A phenylalanine on a loop of the target, with a tryptophan, an arginine, a histidine and another phenylalanine of the antibody gathered around it, marked the centre of this site. The target was a member of the acidic leucine-rich nuclear phosphoprotein 32 family, and the binder was an antibody Fv.

Target sequence: LTLRKKIHVKIKIRDGKYVRELVLDNCKSNDGKIEGLTAEFVNLEFLSLINVGLISVSNLPKLPKLKKLELSDNRICGGLDMLAEKLPNLTHLNLSGNKLKDISTLEPLKKLECLKSLDLFNCEVTNLNDYRESVFKLLPQLTYLDGYDREDREAPDSDAEVDGVDEEEEDEGE

Starting design: VH: QITLKESGPTLVKPTQTLTLTCTVSGFSLKEYGVNWIRQPPGKALEWLGVIWYPGRKHYNAAFMSRLTITKDNSKNQVVLTMNNMDPVDTATYYCARNLGPYTFRGLDYWGQGTLVTVSS VL: DIQMTQSPSSLSASVGDRVTITCKASQDISSRLAWYQQKPGKAPKLLIYDADKLDTGVPDRFSGSGYGTDFTFTISSLQPEDIATYFCQQAYGRTLTFGQGTKLEIK

Structure prediction before any mutation:
Amino acid sequence: LTLRKKIHVKIKIRDGKYVRELVLDNCKSNDGKIEGLTAEFVNLEFLSLINVGLISVSNLPKLPKLKKLELSDNRICGGLDMLAEKLPNLTHLNLSGNKLKDISTLEPLKKLECLKSLDLFNCEVTNLNDYRESVFKLLPQLTYLDGYDREDREAPDSDAEVDGVDEEEEDEGE
Amino acid sequence: QITLKESGPTLVKPTQTLTLTCTVSGFSLKEYGVNWIRQPPGKALEWLGVIWYPGRKHYNAAFMSRLTITKDNSKNQVVLTMNNMDPVDTATYYCARNLGPYTFRGLDYWGQGTLVTVSS
Amino acid sequence: DIQMTQSPSSLSASVGDRVTITCKASQDISSRLAWYQQKPGKAPKLLIYDADKLDTGVPDRFSGSGYGTDFTFTISSLQPEDIATYFCQQAYGRTLTFGQGTKLEIK
């Protein structure tokens, strides 16, 4: 199922302005690019694009409320500069299992001023000496790298209970 | 030199809990992940799980309901706990280090393995 | 999970022969593949990682190639000490899976 077709189905079921979470995992991408995702998703808070063969995120629309972006198991090797422009309030970015090789490819993430959690597990960049220290030095706004802070403390229950996702007041109390 | 050595019981009764300890030397558990793998007699290797510094874990889904991997950096030890053992769990159990600190690239150093037999 | 299928399951060859073993992944794993040698009664030994890179100290008669889903392991000139079972292993996902193994014997 292609990204475009999956998104089309979602829009038929629910107007995009009412969609807060969009999961497009294991879809197929054309030419490693995002297609069919538009700025109509003005209230989108969570976007998941795991294992869709992405090479580029350049086609991302402006998503002003997006807090969490899951891009695990793609083929992204750089081109992260537009994330700050398009996703100004992003707090959680998962790039695990991508093709990021050098600390320099992460430089654009400095502009994500709300970024608190980054996951780079299983990327080549993790093979660098002093990898954790280097990333934390580059991204002083970051609290968690690969699920742990600078003091090796595990992030609270990984599902964003910690930061900004206050919908957890639906709280297990439901 | 880099070494890993498995230790623990060699005989376990059905339903009991297996605890195996991997003691490492020559490298830091703060920089390398350690995996557990088993091999039933005459059969293929089965990956069980891994623990990475500082504590990130991944498990084989087939075992995750009864499997726990923990570590003690001060003792250079990684511990496998497997509940509710069954005769089909009879195997040689290995611990092995990841090549590279946070990336699955290969398992470059292995322990000699320990045979665990599950029988009455 | 990413499944790894090796061919053949067993193989007999003579000293000096070129031996080829293949491994197929159930999805694109890029170059994230390793090959191991396991001699009877011993732990596996890493030979090749990243599809084509020899681990330290591995003789250059061993080689690997492939990308995506289809991978090949080659022994250019079989030696008596190469009697072993050989395994591939994907290193792409968040879990590891091994091929079922190829048992290599000398005629």

Nothing was tested at the bench, so every structure and every effect on binding is a model's prediction. Residues are numbered sequentially along each chain, not by an antibody scheme. Binder residues are marked heavy-chain or light-chain, and unmarked residues belong to the target. Each mutant was compared with the parent sequence, meaning the best design up to that point.

The first mutant carried heavy-chain Y102L, in CDR-H3. The tyrosine had rested against T126, Y131 and R132, with a backbone-to-backbone hydrogen bond to N122. Modelled in complex with the target, the mutant was seemingly a weaker binder. It had no reliable pose, so a poorer reach toward Y131 and R132 was only a possible explanation.

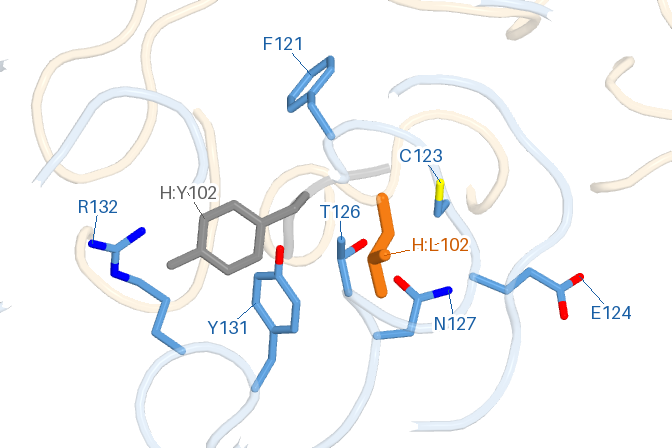
Heavy-chain Y102L overlaid on the parent pose near T126, Y131 and R132, with the old side chain gray, the new one orange and target residues blue. Dashes in these pictures mark polar contacts in a single prediction; the text goes by what most predictions agree on, which may be fewer bonds.

Heavy-chain Y102F kept the ring that lay against T126, Y131 and R132 and removed only its hydroxyl. This mutation amounted to a predicted downgrade to binding. The complex was uncertain, and since the hydroxyl had shown no hydrogen bond to the target, the contacts did not explain the loss.

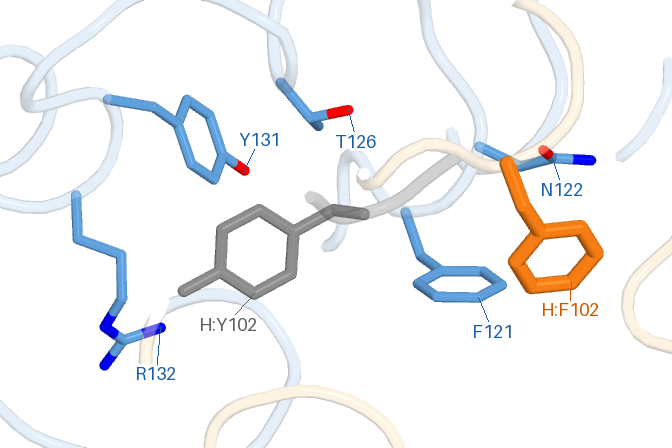
Heavy-chain Y102F superimposed on the parent pose, with N122, T126, Y131 and R132.

Light-chain Q27H in CDR-L1 came together with light-chain A91Q in CDR-L3. The glutamine had only grazed N51, and the alanine had only grazed N122. The thing to know about this pair was that it weakened the predicted interaction. No dependable pose emerged. A longer side chain may have crowded the area around N122, but neither mutation was tried alone.

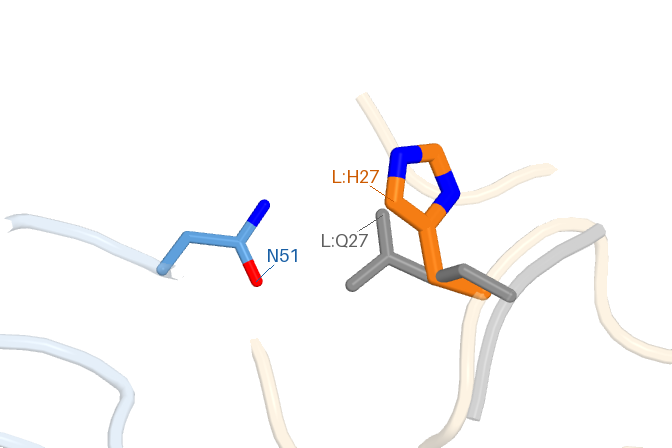
Light-chain Q27H laid onto the parent pose beside N51.

Heavy-chain Y53M and R56Y both changed CDR-H2. The tyrosine had touched R132 and D152, hydrogen bonding to the latter, while the arginine had formed a salt bridge with D119 and leaned on F121. In the model, this mutant appeared to be a far weaker binder. Its placement was unclear, though giving up polar contacts with both aspartates was a plausible cause.

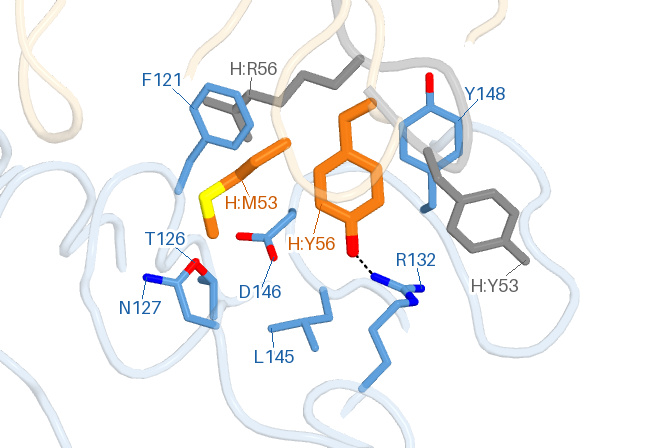
Heavy-chain R56Y and Y53M, with F121, R132, D146 and Y148.

Heavy-chain R56I changed only the arginine that paired with D119 and lay against F121. It was best read as a large downgrade to predicted binding. The model could not place this mutant with confidence. Isoleucine is short, branched and uncharged, which suggested that the position needed the charge or reach of arginine and that hydrophobicity was no substitute.

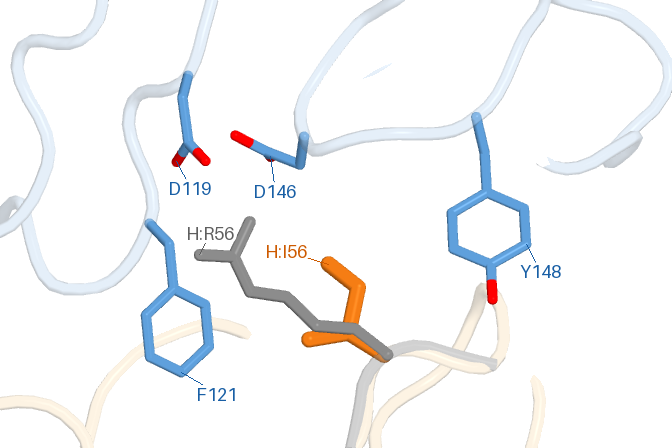
Heavy-chain R56I overlaid on the parent pose, with D119, F121, D146 and Y148.

Heavy-chain P54D and P101Y replaced two prolines. The first had sat against Y148 and D152, and the second had lightly brushed T126 and N127. Together, the mutations greatly weakened the computed interaction. There was no trustworthy pose to inspect. An aspartate near D146 and D152 could have been repelled, although the bulky tyrosine might also have been responsible.

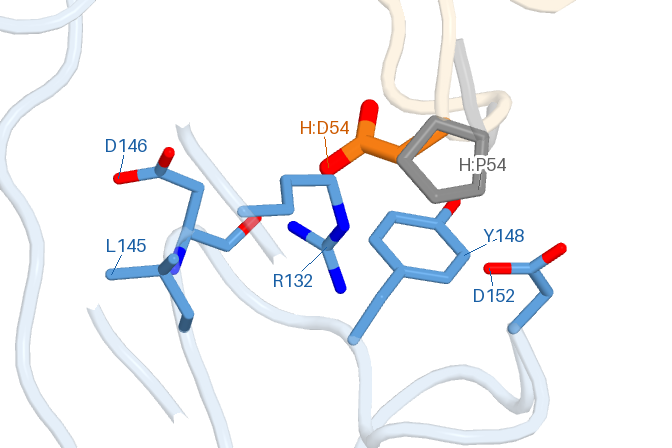
Heavy-chain P54D set on the parent pose among R132, D146, Y148 and D152.

Heavy-chain P54F and Y102L were combined next, still on the starting design. They replaced the proline beside Y148 and D152 and the tyrosine beside T126, Y131 and R132. Modelled with the target, this mutant was seemingly a stronger binder, and it became the parent sequence. The phenylalanine lay against R132, D146 and Y148, while the leucine touched F121, T126 and D146 and kept the backbone bond to N122. Heavy-chain R56 gained contact with Y148, light-chain Y92 met D73 and bonded to its backbone, and heavy-chain Y53 lost D152. Because the leucine alone had been unfavorable, the phenylalanine made the difference in this background, probably by covering more of the surface around Y148 than proline could.

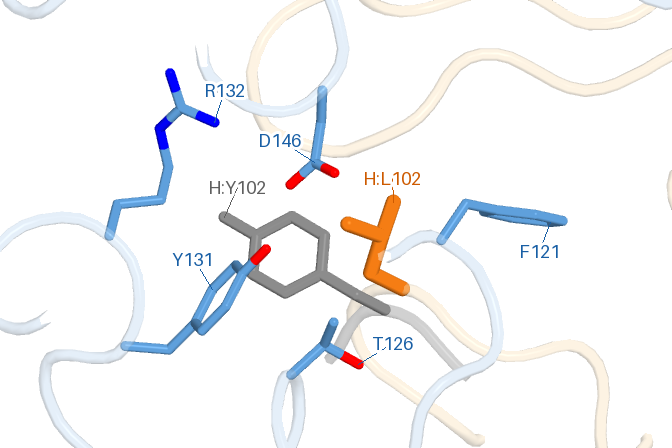
Heavy-chain Y102L, with F121, T126, Y131, R132 and D146.

Heavy-chain Y53V was paired with light-chain G93D. In the new parent sequence, the tyrosine rested on R132 and the glycine's backbone hydrogen bonded to N122. The pair counted as a large predicted downgrade to binding. The valine only skimmed Y148, and the aspartate found no lasting partner. Heavy-chain F104 gained packing against N122, but heavy-chain F54 left R132, and the bonds from heavy-chain G55 to Y148 and from light-chain R32 to the N122 backbone disappeared. Both chains seemed to have loosened, so either mutation could have contributed.

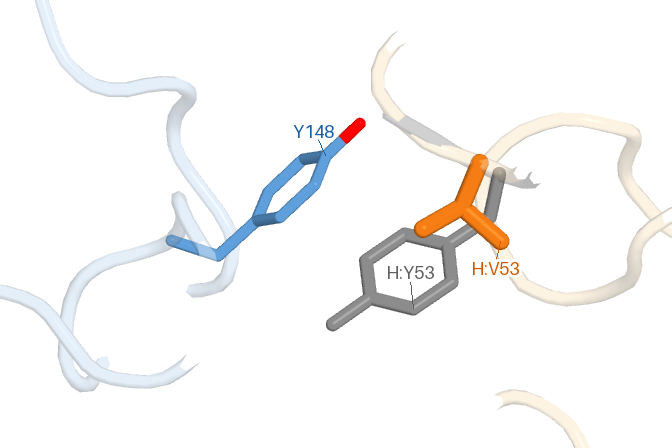
Heavy-chain Y53V near Y148, with the parent binder laid onto the new pose.

Heavy-chain G55M and L102K replaced the glycine whose backbone bonded to Y148 and the leucine that touched F121, T126 and D146. The main point about this mutant was that its predicted interaction was much weaker. Its pose was unresolved. The CDR-H2 loop may have needed glycine's backbone freedom, or a charged lysine may have been costly to bury beside F121.

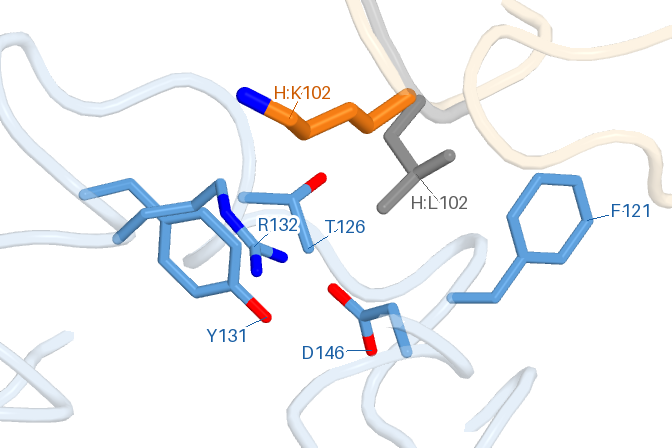
Heavy-chain L102K, with F121, T126, Y131, R132 and D146.

Heavy-chain K57V came with light-chain R32Y. The lysine had scarcely reached Y148, whereas the arginine had pressed against N122 and hydrogen bonded to its backbone. As modelled, the mutant looked like a far weaker binder. No convincing complex formed. Losing the arginine was the likelier cause given its closer contact, but the two effects were not separated.

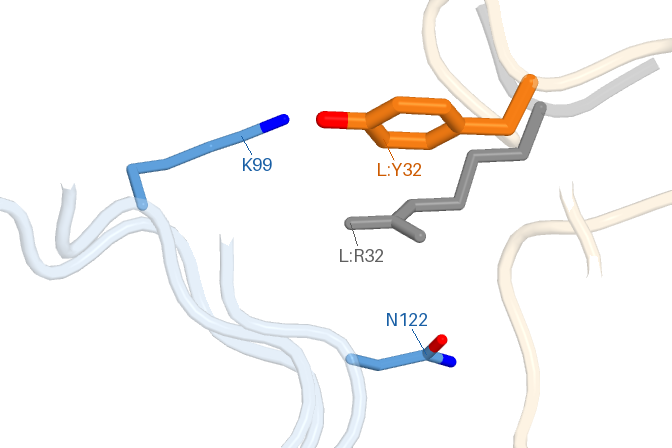
Light-chain R32Y superimposed on the parent pose, with K99 and N122.

Heavy-chain F104L changed a CDR-H3 residue whose ring lay on F121 and whose backbone bonded to N122. This single mutation was a large downgrade to computed binding. The pose could not be trusted, but as leucine is also hydrophobic, the result suggested that the size or flat face of the ring mattered against F121.

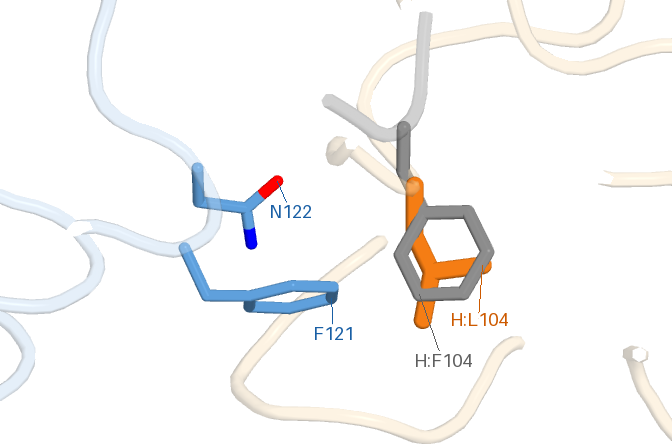
Heavy-chain F104L beside F121 and N122.

Heavy-chain K57E was tried with light-chain Y92Q. The lysine had been at the fringe of Y148, and the tyrosine had rested on D73 and bonded to its backbone. What mattered about the pair was that it sharply weakened the modelled interaction. The glutamine still touched D73 without the hydrogen bond, and the glutamate made no stable contact. The pose shifted, bringing light-chain R32 to G97, while heavy-chain F54, G55 and R56 lost their respective links to D146, Y148 and D119. Added negative charge may have pushed CDR-H2 off this acidic surface, though the light-chain mutation could also have moved the binder.

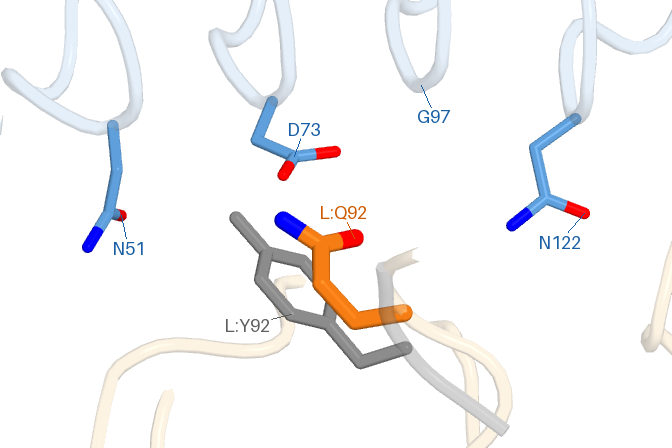
Light-chain Y92Q, with N51, D73, G97 and N122.

Heavy-chain P101H replaced a CDR-H3 proline that sat against N127 in the parent sequence. In the modelled complex, the mutant appeared to be a stronger binder, and it became the parent sequence, retaining heavy-chain F54 and L102. The histidine stayed against N127 and added a backbone hydrogen bond to it. Heavy-chain T103 gained contact with C123 and a hydrogen bond to N127, and heavy-chain R105 formed a salt bridge with E124. Proline restricts the backbone and lacks an amide hydrogen, so replacing it may have let the loop settle more closely.

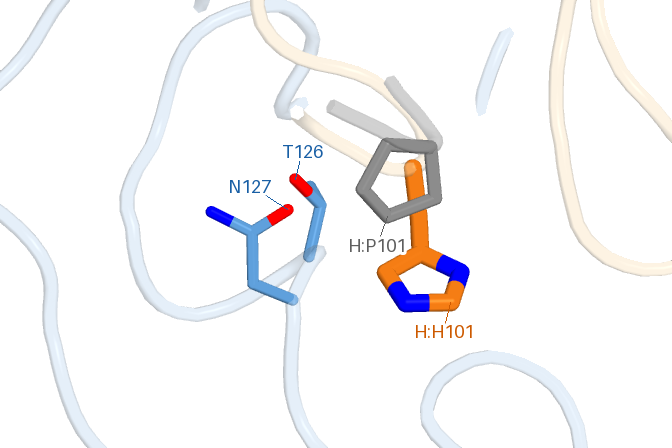
Heavy-chain P101H beside T126 and N127.

Heavy-chain L102Y restored the original tyrosine where leucine had touched F121, T126 and D146. The reversion came out as a downgrade to predicted binding. Tyrosine kept those contacts and the backbone bond to N122, but heavy-chain R56 lost its packing against F121. The larger ring may have fitted less well once heavy-chain F54 was also next to D146. Since tyrosine had beaten leucine in the starting design, the preference here seemed to depend on the surrounding residues.

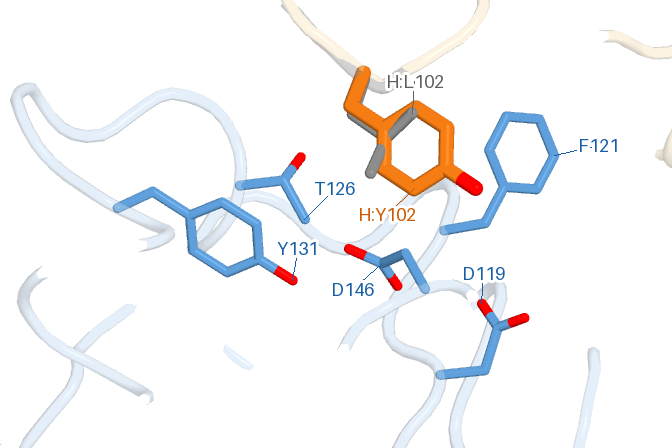
Heavy-chain L102Y, with D119, F121, T126, Y131 and D146.

Heavy-chain F54S and F104G removed two rings, the first from R132, D146 and Y148 and the second from F121. The upshot was a greatly weakened interaction in the prediction. The model settled on no clear pose. Such small residues probably left both patches uncovered, although their separate costs were unknown.

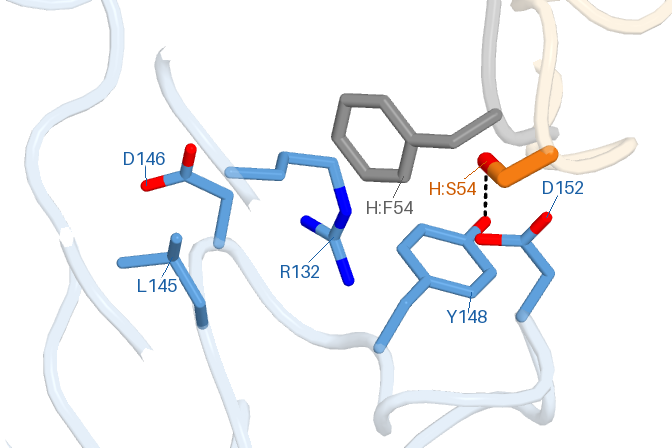
Heavy-chain F54S, with R132, D146, Y148 and D152.

Heavy-chain W52E and T103D introduced two acids. The tryptophan had leaned on F121, and the threonine had touched N122 and C123 and bonded to N127. Modelled against the target, this mutant was seemingly a far weaker binder. The glutamate held no consistent contact, while the aspartate stayed by N122 and C123 and exchanged the N127 bond for a backbone bond to T126. The pose moved, and although light-chain Y92 gained a hydrogen bond to D73, heavy-chain G55 lost its bond to Y148 and heavy-chain R56 lost D119 and F121. Lost aromatic packing and charge repulsion were both plausible causes.

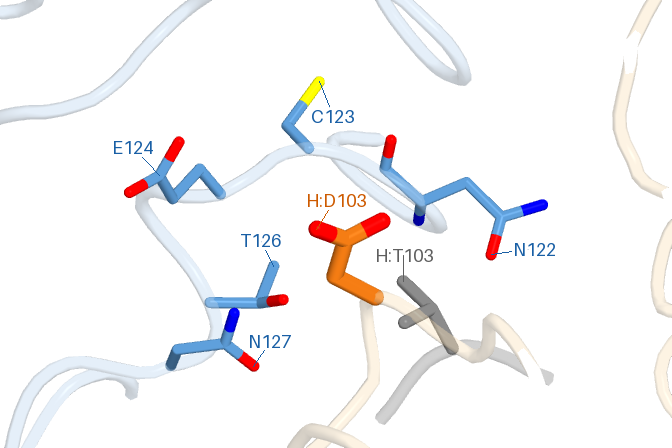
Heavy-chain T103D near N122, C123, E124, T126 and N127, with the parent binder laid onto the new pose.

The best design overall carried heavy-chain P54F, P101H and Y102L, with the light chain unchanged. It was predicted to bind far better than the starting design, and its interface was modelled with confidence.

Final design: VH: QITLKESGPTLVKPTQTLTLTCTVSGFSLKEYGVNWIRQPPGKALEWLGVIWYFGRKHYNAAFMSRLTITKDNSKNQVVLTMNNMDPVDTATYYCARNLGHLTFRGLDYWGQGTLVTVSS VL: DIQMTQSPSSLSASVGDRVTITCKASQDISSRLAWYQQKPGKAPKLLIYDADKLDTGVPDRFSGSGYGTDFTFTISSLQPEDIATYFCQQAYGRTLTFGQGTKLEIK

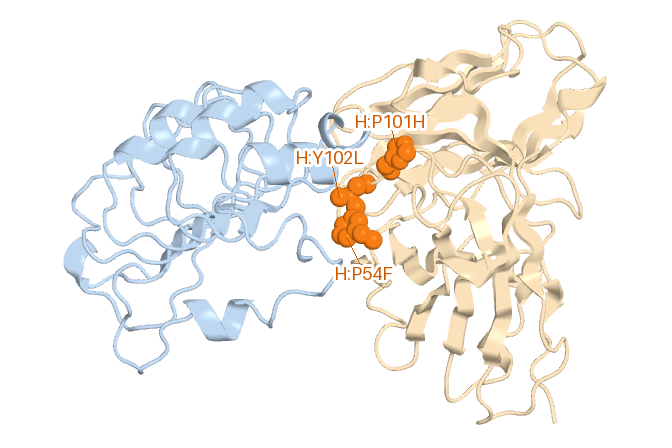
The whole final complex, with the target pale blue, the binder pale orange and the side chains that differ from the start as orange spheres.

Taken together, the predictions favored a binder that enclosed F121 and supplied hydrogen bonds to the neighbouring N122. Around F121 they favored aromatic residues at heavy-chain 104 and probably 52, with an arginine at heavy-chain 56 that could also reach D119. N122 was held by the backbones of heavy-chain 102 and 104 and light-chain 92 and 93, along with light-chain R32. On the flanks, they favored phenylalanine at heavy-chain 54 against R132, D146 and Y148, leucine at heavy-chain 102 when that phenylalanine was present, and histidine at heavy-chain 101 beside N127.

The clearest things to avoid were losing the arginine at heavy-chain 56 or the ring at heavy-chain 104. On the less certain evidence of paired mutations, the predictions also disfavored adding acidic residues against this acidic target, replacing the glycines at heavy-chain 55 and light-chain 93, and giving up the tyrosines at heavy-chain 53 and light-chain 92.